An arginine on one of the target's helices lay at the heart of the site, where the starting binder reached it from both CDR1 and CDR3. The target was a bacterial Gfo/Idh/MocA family oxidoreductase, possibly a single domain of it, and the binder was a nanobody. All structures and binding outcomes described here came from computation, with no experimental measurement behind them.

Target sequence: MTLRWGIIGCGDVAERKGGPAIWGVKGSELVAVMRRDATKAEDFARRHGARRWYTKAEELLADPEVNAVYVATPPYLHHHYTVKAAEAGKHVMCEKPMAMNVQQCREMITACKEKGVFFRK

Starting nanobody: QVQLVESGGGLVQPGGSLRLSCAASGIDGDIISSGWYRQAPGKQRELVARSTIAGYTIYADSVKGRFTISRDNDKSTVYLQMNSLKPEDTAVYYCNILTSKRGQRVAEESWGQGTQVTVSS

The two are predicted to dock like this:
């Protein structure tokens, strides 16, 4: 199965850490990237060959070509975007730290389990 | 409108070499990703090789070490050098590119009509 990734928060961490596991690995491709700064989202997409770029995470999560999401935002947003990605039926990879507290971590794991999607930190 | 013209396919003996070319014309913007796919009879189309501006290149396991993707930006041409060909490499080979210009949110994907490669045993 080919993983078709969207990146929420396509910044330096995404480019240096989780991104290489997307664009440098067989069976994965980069479809979409999101960052609130349109110029930076566009630059990231063009340099790494993403099909499209967004400035709103909701638009990326609604993209039917995306079946997996890499959450690389600041940590206080990890819970929010992981839960939303799971609710959209997308597999999730989330940057460290996973969340701000243990309850958020449990909710993220439960949301993915209940939707039958993978979760990786 | 973007047009992709593939050439260089044909009949070759096992162990032989071919060089596929994909000449792109009508591009409005830049090539941000280029690749080769193949489809054998009764099988799904599969990725053979893909490359991006950032320099990442990925190959299917079955061709790694034997095939090399490259491109000539001055001529808008993408190449696939195929060495040590095997009967299992017999397929129709398709060129694929993504193009975009600044301000374009959704990249344009273009496919060639395909070129037959046949490796006789």
């Amino acid at each position: 199965m080919t993983l078709r990734w969207g990146i929420i928060g396509c910044g330096d961490v995404a480019e240096r850490k989780g991104g290489p596991a997307i664009w440098g690995v067989k069976g994965s491709e980069l479809v979409a990237v999101m960052r609130r700064d349109a110029t930076k989202a566009e630059d990231f997409a063009r340099r790494h060959g993403a099909r499209r770029w967004y400035t709103k995470a909701e638009e990326l999560l609604a993209d039917p070509e995306v079946n997996a999401v890499y959450v690389a935002t600041p940590p206080y947003l990890h819970h929010h975007y992981t839960v939303k990605a799971a609710e959209a039926g997308k597999h999730v990879m989330c940057e460290k730290p996973m969340a701000m507290n243990v309850q958020q971590c449990r909710e993220m794991i439960t949301a993915c389990k209940e939707k039958g999607v993978f979760f990786r930190k | 409108q973007v047009q992709l013209v593939e050439s260089g396919g044909g009949l070759v003996q096992p162990g032989g070499s071919l060089r596929l070319s994909c000449a792109a014309s009508g591009i409005d913007g830049d090539i941000i990703s280029s690749g080769w796919y193949r489809q054998a009879p009764g099988k799904q189309r599969e990725l053979v090789a893909r490359s991006t501006i950032a320099g990442y290149t990925i190959y299917a396991d079955s061709v790694k070490g034997r095939f090399t993707i490259s491109r000539d930006n001055d001529k808008s041409t993408v190449y696939l050098q195929m060495n040590s060909l095997k009967p299992e490499d017999t397929a129709v080979y398709y060129c694929n590119i993504l193009t975009s210009k600044r301000g374009q949110r959704v990249a344009e994907e273009s496919w060639g009509q395909g070129t037959q490669v046949t490796v006789s045993s």

Residues were numbered sequentially along each chain, not by an antibody scheme. That central arginine, Arg46, formed a salt bridge with binder Asp30 and hydrogen bonds with binder Ser100. Each mutant was built on and compared with the baseline, the best design up to that point.

Once isoleucine 58 was changed to valine and arginine 105 to proline, the binder was predicted to grip the target more tightly. In CDR2, Val58 kept its contacts with target Val25 and Lys26 and added Gly24. In CDR3, Pro105 preserved the backbone hydrogen bonding and packing with target Trp53. Proline may have stiffened the loop while removing a positive charge near a basic surface, but neither edit was isolated. Both entered the baseline.

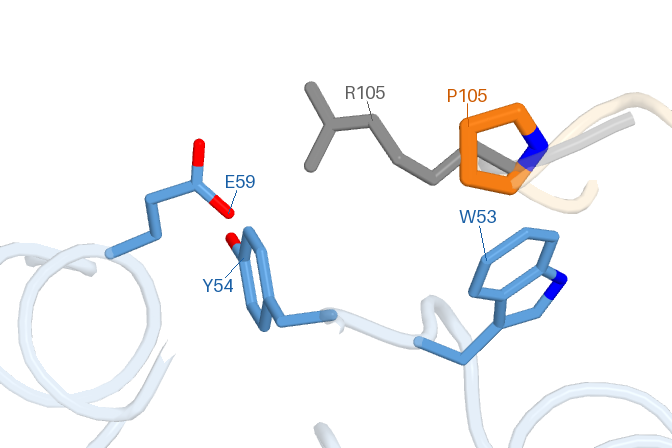
Arginine 105 to proline near target Trp53, Tyr54 and Glu59, with the old side chain gray, the new one orange and target residues blue. Each close-up shows one of several predicted models, with close polar atoms joined by dashes; a bond that most other predictions lack is treated as absent in the text.

The sequence containing threonine 52 to isoleucine and serine 100 to glutamate was predicted to bind far more loosely, and could not be reliably placed on the target. Binder Thr52 had rested against target His48, while Ser100 had hydrogen-bonded to Arg46. Glutamate might seem a natural partner for arginine, but it may have been too long here. Neither edit was kept.

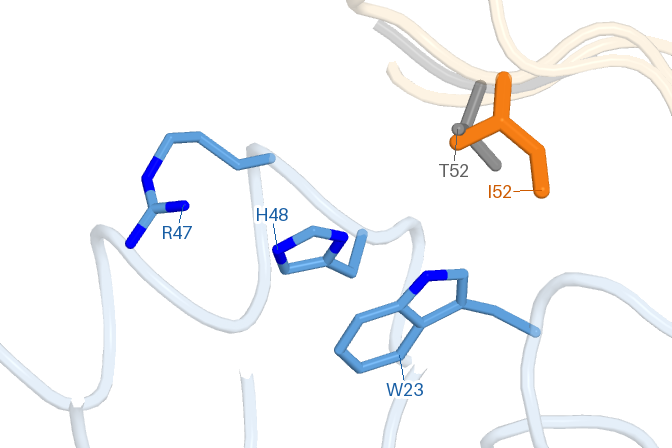
Threonine 52 to isoleucine, overlaid on the earlier pose, with target Trp23, Arg47 and His48.

Versus the baseline, a mutant combining aspartate 30 to proline, alanine 54 to tyrosine and arginine 102 to aspartate bound far worse in the prediction. No dependable binding mode emerged, and the mutant was dropped. The edits removed the side chains that formed salt bridges with target Arg46 (binder Asp30) and Glu42 (binder Arg102), and added bulk where Ala54 met the Arg47 backbone. Any of these could have been responsible.

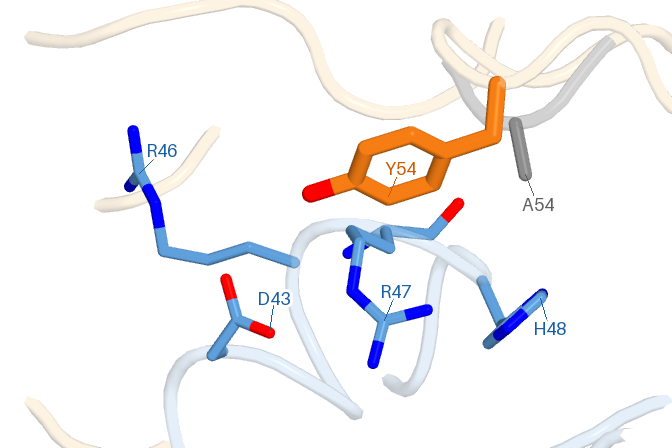
Alanine 54 to tyrosine, overlaid on the earlier pose, with target Asp43, Arg46, Arg47 and His48.

With isoleucine 32 changed to phenylalanine, arginine 102 to tyrosine and proline 105 to valine, the expected grip was much looser. The binder's placement was again uncertain, and the baseline stood. Ile32 had fitted against target Arg46 and Gly49, where a ring may have been too large, and tyrosine could not reproduce the Glu42 salt bridge.

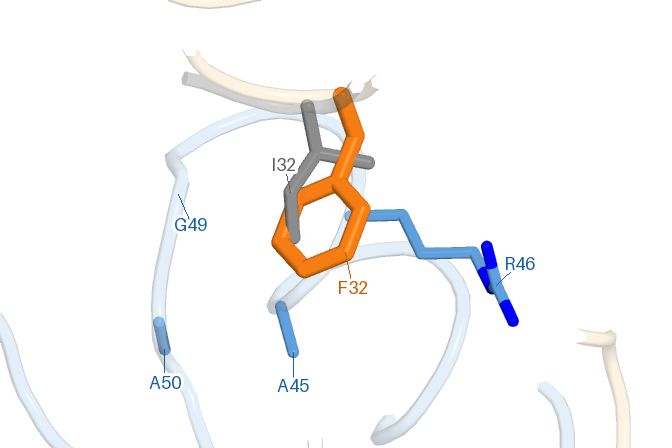
Isoleucine 32 to phenylalanine beside target Ala45, Arg46, Gly49 and Ala50.

The mutant containing isoleucine 53 to arginine was predicted to bind more tightly, and became the baseline. This CDR2 isoleucine had only grazed target Arg46 and Arg47. The arginine lay against Arg47, while binder Tyr56 gained contact with target His48 and binder Arg102 with Glu42. The added packing apparently outweighed the cost of another positive charge near Arg46.

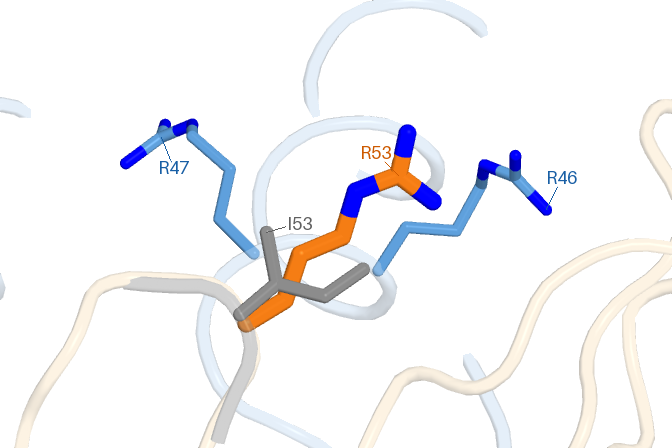
Isoleucine 53 to arginine beside target Arg46 and Arg47.

Relative to that baseline, valine 58 to asparagine was computed to bind about equally well, and was not adopted. Asparagine merely brushed the target loop that valine had rested on, and binder Tyr56 lost contact with Pro20. Close packing at position 58 therefore seemed dispensable.

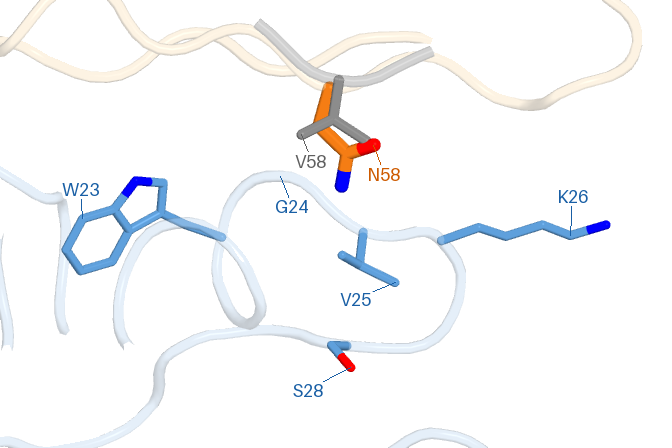
Valine 58 to asparagine near target Trp23, Gly24, Val25, Lys26 and Ser28.

Once serine 33 was changed to arginine, threonine 52 to asparagine and glutamine 104 to histidine, the predicted grip tightened. Ser33 in CDR1 had hardly reached the target, whereas Arg33 formed a salt bridge with Glu29 and a hydrogen bond to the Gly49 backbone, despite nearby target Arg51. Asn52 still rested on His48, and His104 remained peripheral. Binder Arg50 and Arg53 gained hydrogen bonds to the Val25 and Arg47 backbones, respectively, although Tyr56 and Leu98 lost some packing. Arg33 was a plausible contributor but was not tested alone. All three edits were carried forward.

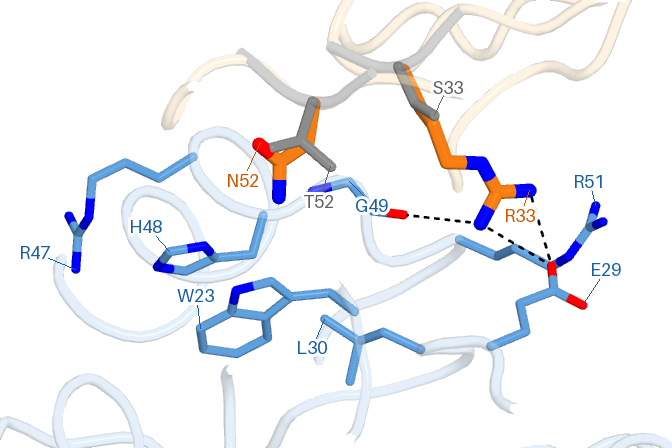
Serine 33 to arginine and threonine 52 to asparagine, with target residues including Glu29, His48, Gly49 and Arg51.

The sequence containing tyrosine 59 to phenylalanine and arginine 102 to lysine bound with essentially unchanged predicted tightness, leaving the baseline in place. Either ring at position 59 only skimmed target Lys26. Lys102 stayed against Arg46 but lost arginine's salt bridges to target Glu42 and Asp43. Those bridges may have been worth little, or offset by repulsion from Arg46.

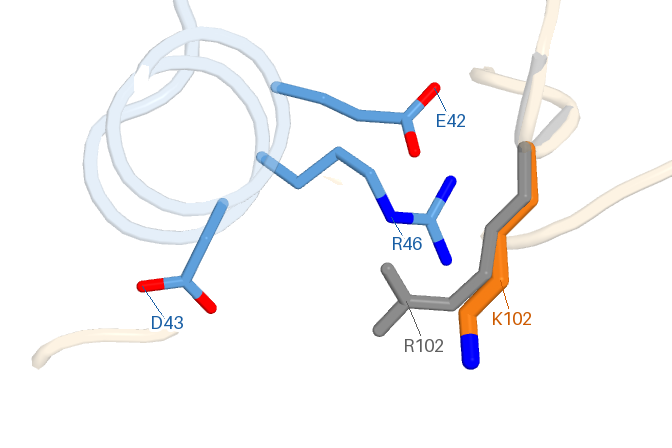
Arginine 102 to lysine beside target Glu42, Asp43 and Arg46.

Versus the baseline, arginine 33 to tyrosine, tyrosine 56 to histidine and arginine 102 to tyrosine together gave far worse predicted binding, and were discarded. Tyr33 lost the links to target Glu29 and the Gly49 backbone. His56 retained Trp23 but not Pro20 or Gly24, Tyr102 kept its packing without salt bridges, and the bridge from binder Asp61 to target Lys26 disappeared. Since Lys102 had shed its bridges without evident cost, the other losses may have mattered more.

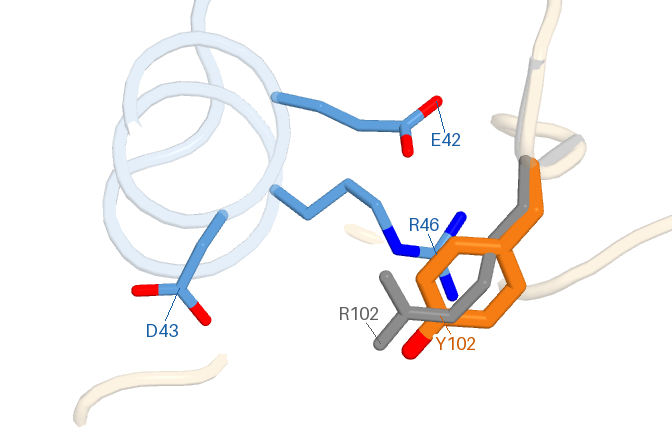
Arginine 102 to tyrosine beside target Glu42, Asp43 and Arg46.

After isoleucine 32 was changed to tyrosine, arginine 53 to glutamine and glycine 103 to lysine, the modelled grip was far looser. Tyr32 contacted target Ala45 in place of Gly49, and the backbone hydrogen bonds from position 53 to Arg47 and from 103 to Glu42 were lost. Binder Ser100 also let go of Arg46, suggesting that added bulk had disturbed the center of the interface. None of the edits was retained.

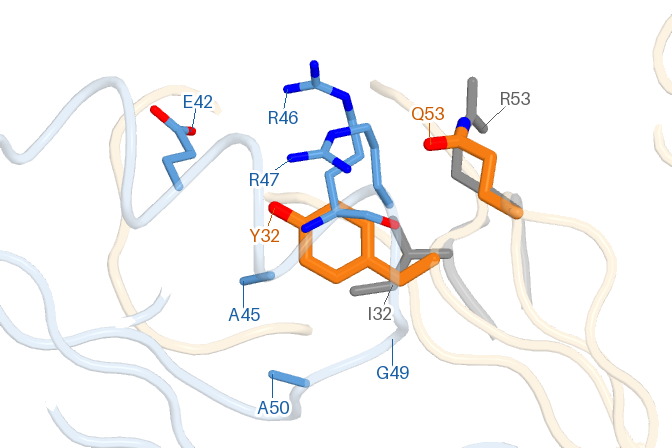
Isoleucine 32 to tyrosine and arginine 53 to glutamine, with target residues including Ala45, Arg46, Arg47 and Gly49.

The mutant containing valine 58 to isoleucine and leucine 98 to alanine was predicted to bind much more loosely, and was set aside. Ile58 lost contact with target Val25, as did binder Arg50. Ala98 no longer reached target Arg51, against which leucine had lain. Given the earlier tolerance of asparagine at 58, shortening Leu98 was a reasonable suspect, though an unproven one.

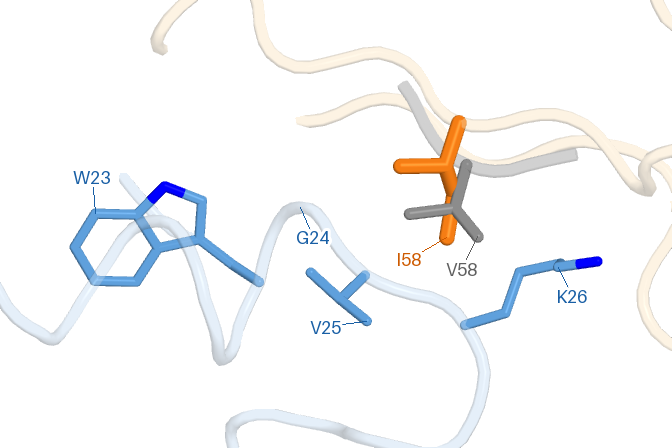
Valine 58 to isoleucine near target Trp23, Gly24, Val25 and Lys26.

Against the baseline, arginine 50 to lysine with glycine 103 to tyrosine was computed to bind worse, and was not kept. Arginine's branched tip had hydrogen-bonded to the backbones of target Val25 and Ser28, whereas lysine held only Ser28. Tyr103 preserved the backbone bond to Glu42, but binder Arg33 lost its packing against Glu29. A weaker hold around that target loop may have explained the decline.

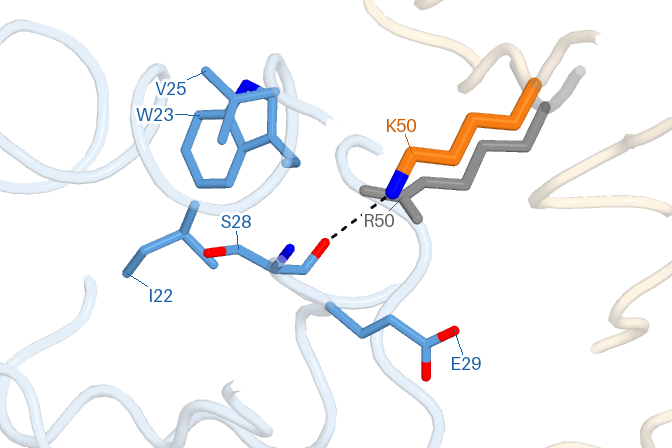
Arginine 50 to lysine near target Ile22, Trp23, Val25, Ser28 and Glu29.

Once arginine 50 was changed to methionine and proline 105 to phenylalanine, the predicted grip loosened greatly. Methionine, lacking a side-chain hydrogen-bond donor, made no lasting target contact. Phe105 retained proline's interactions with Trp53, but binder Arg102 parted from Glu42. The result was consistent with a need for donors at position 50, without isolating it. The baseline was unchanged.

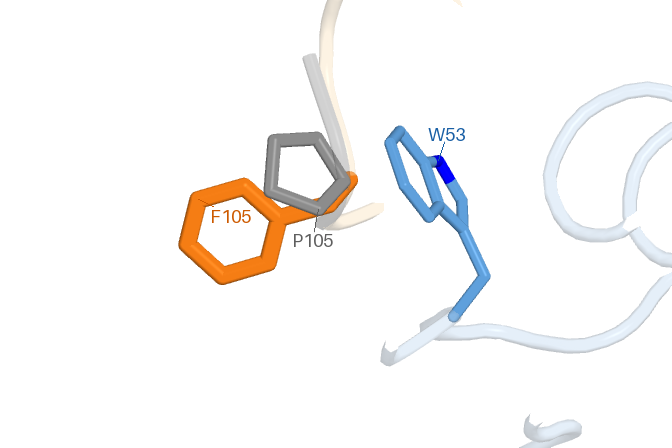
Proline 105 to phenylalanine beside target Trp53.

The sequence containing alanine 107 to aspartate and glutamate 109 to tryptophan was expected to bind far more loosely, with no trustworthy model of the complex. Both CDR3 residues had held target Arg51, Ala107 through packing and backbone hydrogen bonding, and Glu109 through a salt bridge. Moving the negative charge and adding a large ring may have disrupted that arrangement. Both edits were dropped.

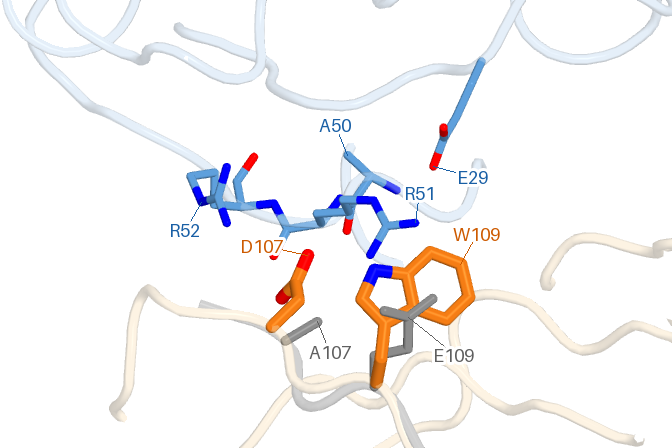
Alanine 107 to aspartate and glutamate 109 to tryptophan, overlaid on the earlier pose, with target Glu29, Ala50, Arg51 and Arg52.

Versus the baseline, serine 100 to tryptophan bound far worse in the prediction, and was not adopted. The ring touched a broad patch from target Glu42 to Trp53 and hydrogen-bonded to Glu42, but serine's hydrogen bonds to Arg46 vanished. Binder Arg50 and Arg53 also lost their bonds to the Val25 and Arg47 backbones. The bulky side chain probably displaced the binder from its earlier fit.

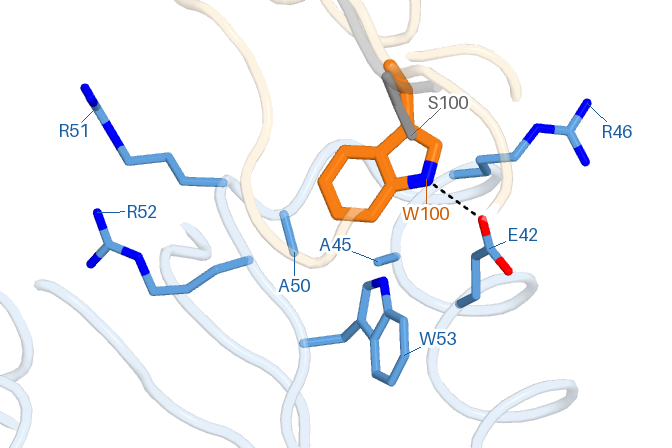
Serine 100 to tryptophan among target residues including Glu42, Arg46, Arg51 and Trp53.

The best design overall carried Arg33, Asn52, Arg53, Val58, His104 and Pro105. Its interface was modelled with confidence, and it was predicted to bind far better than the starting nanobody.

Final sequence: QVQLVESGGGLVQPGGSLRLSCAASGIDGDIIRSGWYRQAPGKQRELVARSNRAGYTVYADSVKGRFTISRDNDKSTVYLQMNSLKPEDTAVYYCNILTSKRGHPVAEESWGQGTQVTVSS

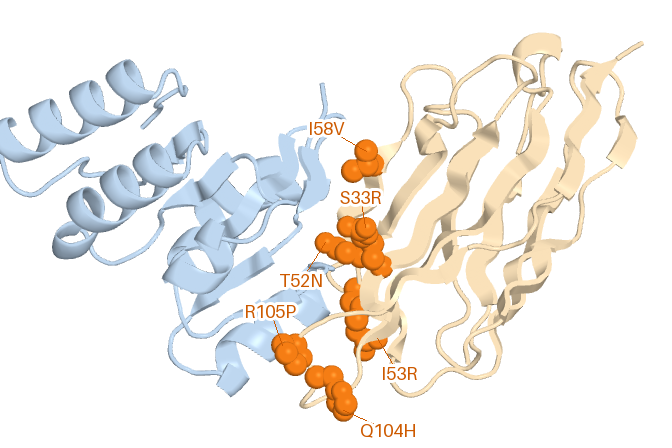
The final complex, with the target pale blue, the binder pale orange and side chains that differ from the start as orange spheres.

Taken together, the predictions favored a binder that surrounded target Arg46 with a small hydrogen-bonding residue at 100, an acid at 30 and an aliphatic side chain at 32. They favored arginine at 53 against Arg47 and, on evidence from combined edits, arginines at 33 and 50 to reach Glu29 and the Val25 and Ser28 backbones. The preferred design held target Arg51 with Leu98, Ala107 and Glu109, met Trp53 with Pro105, and laid Tyr56 against Pro20, Trp23 and Gly24. Asparagine at 58, phenylalanine at 59 and lysine at 102 appeared tolerable. The predictions most directly disfavored tryptophan at 100, and also argued against mutants that placed rings at 32, shortened Leu98 or gave up hydrogen bonds to the target backbone around Val25 and Arg47.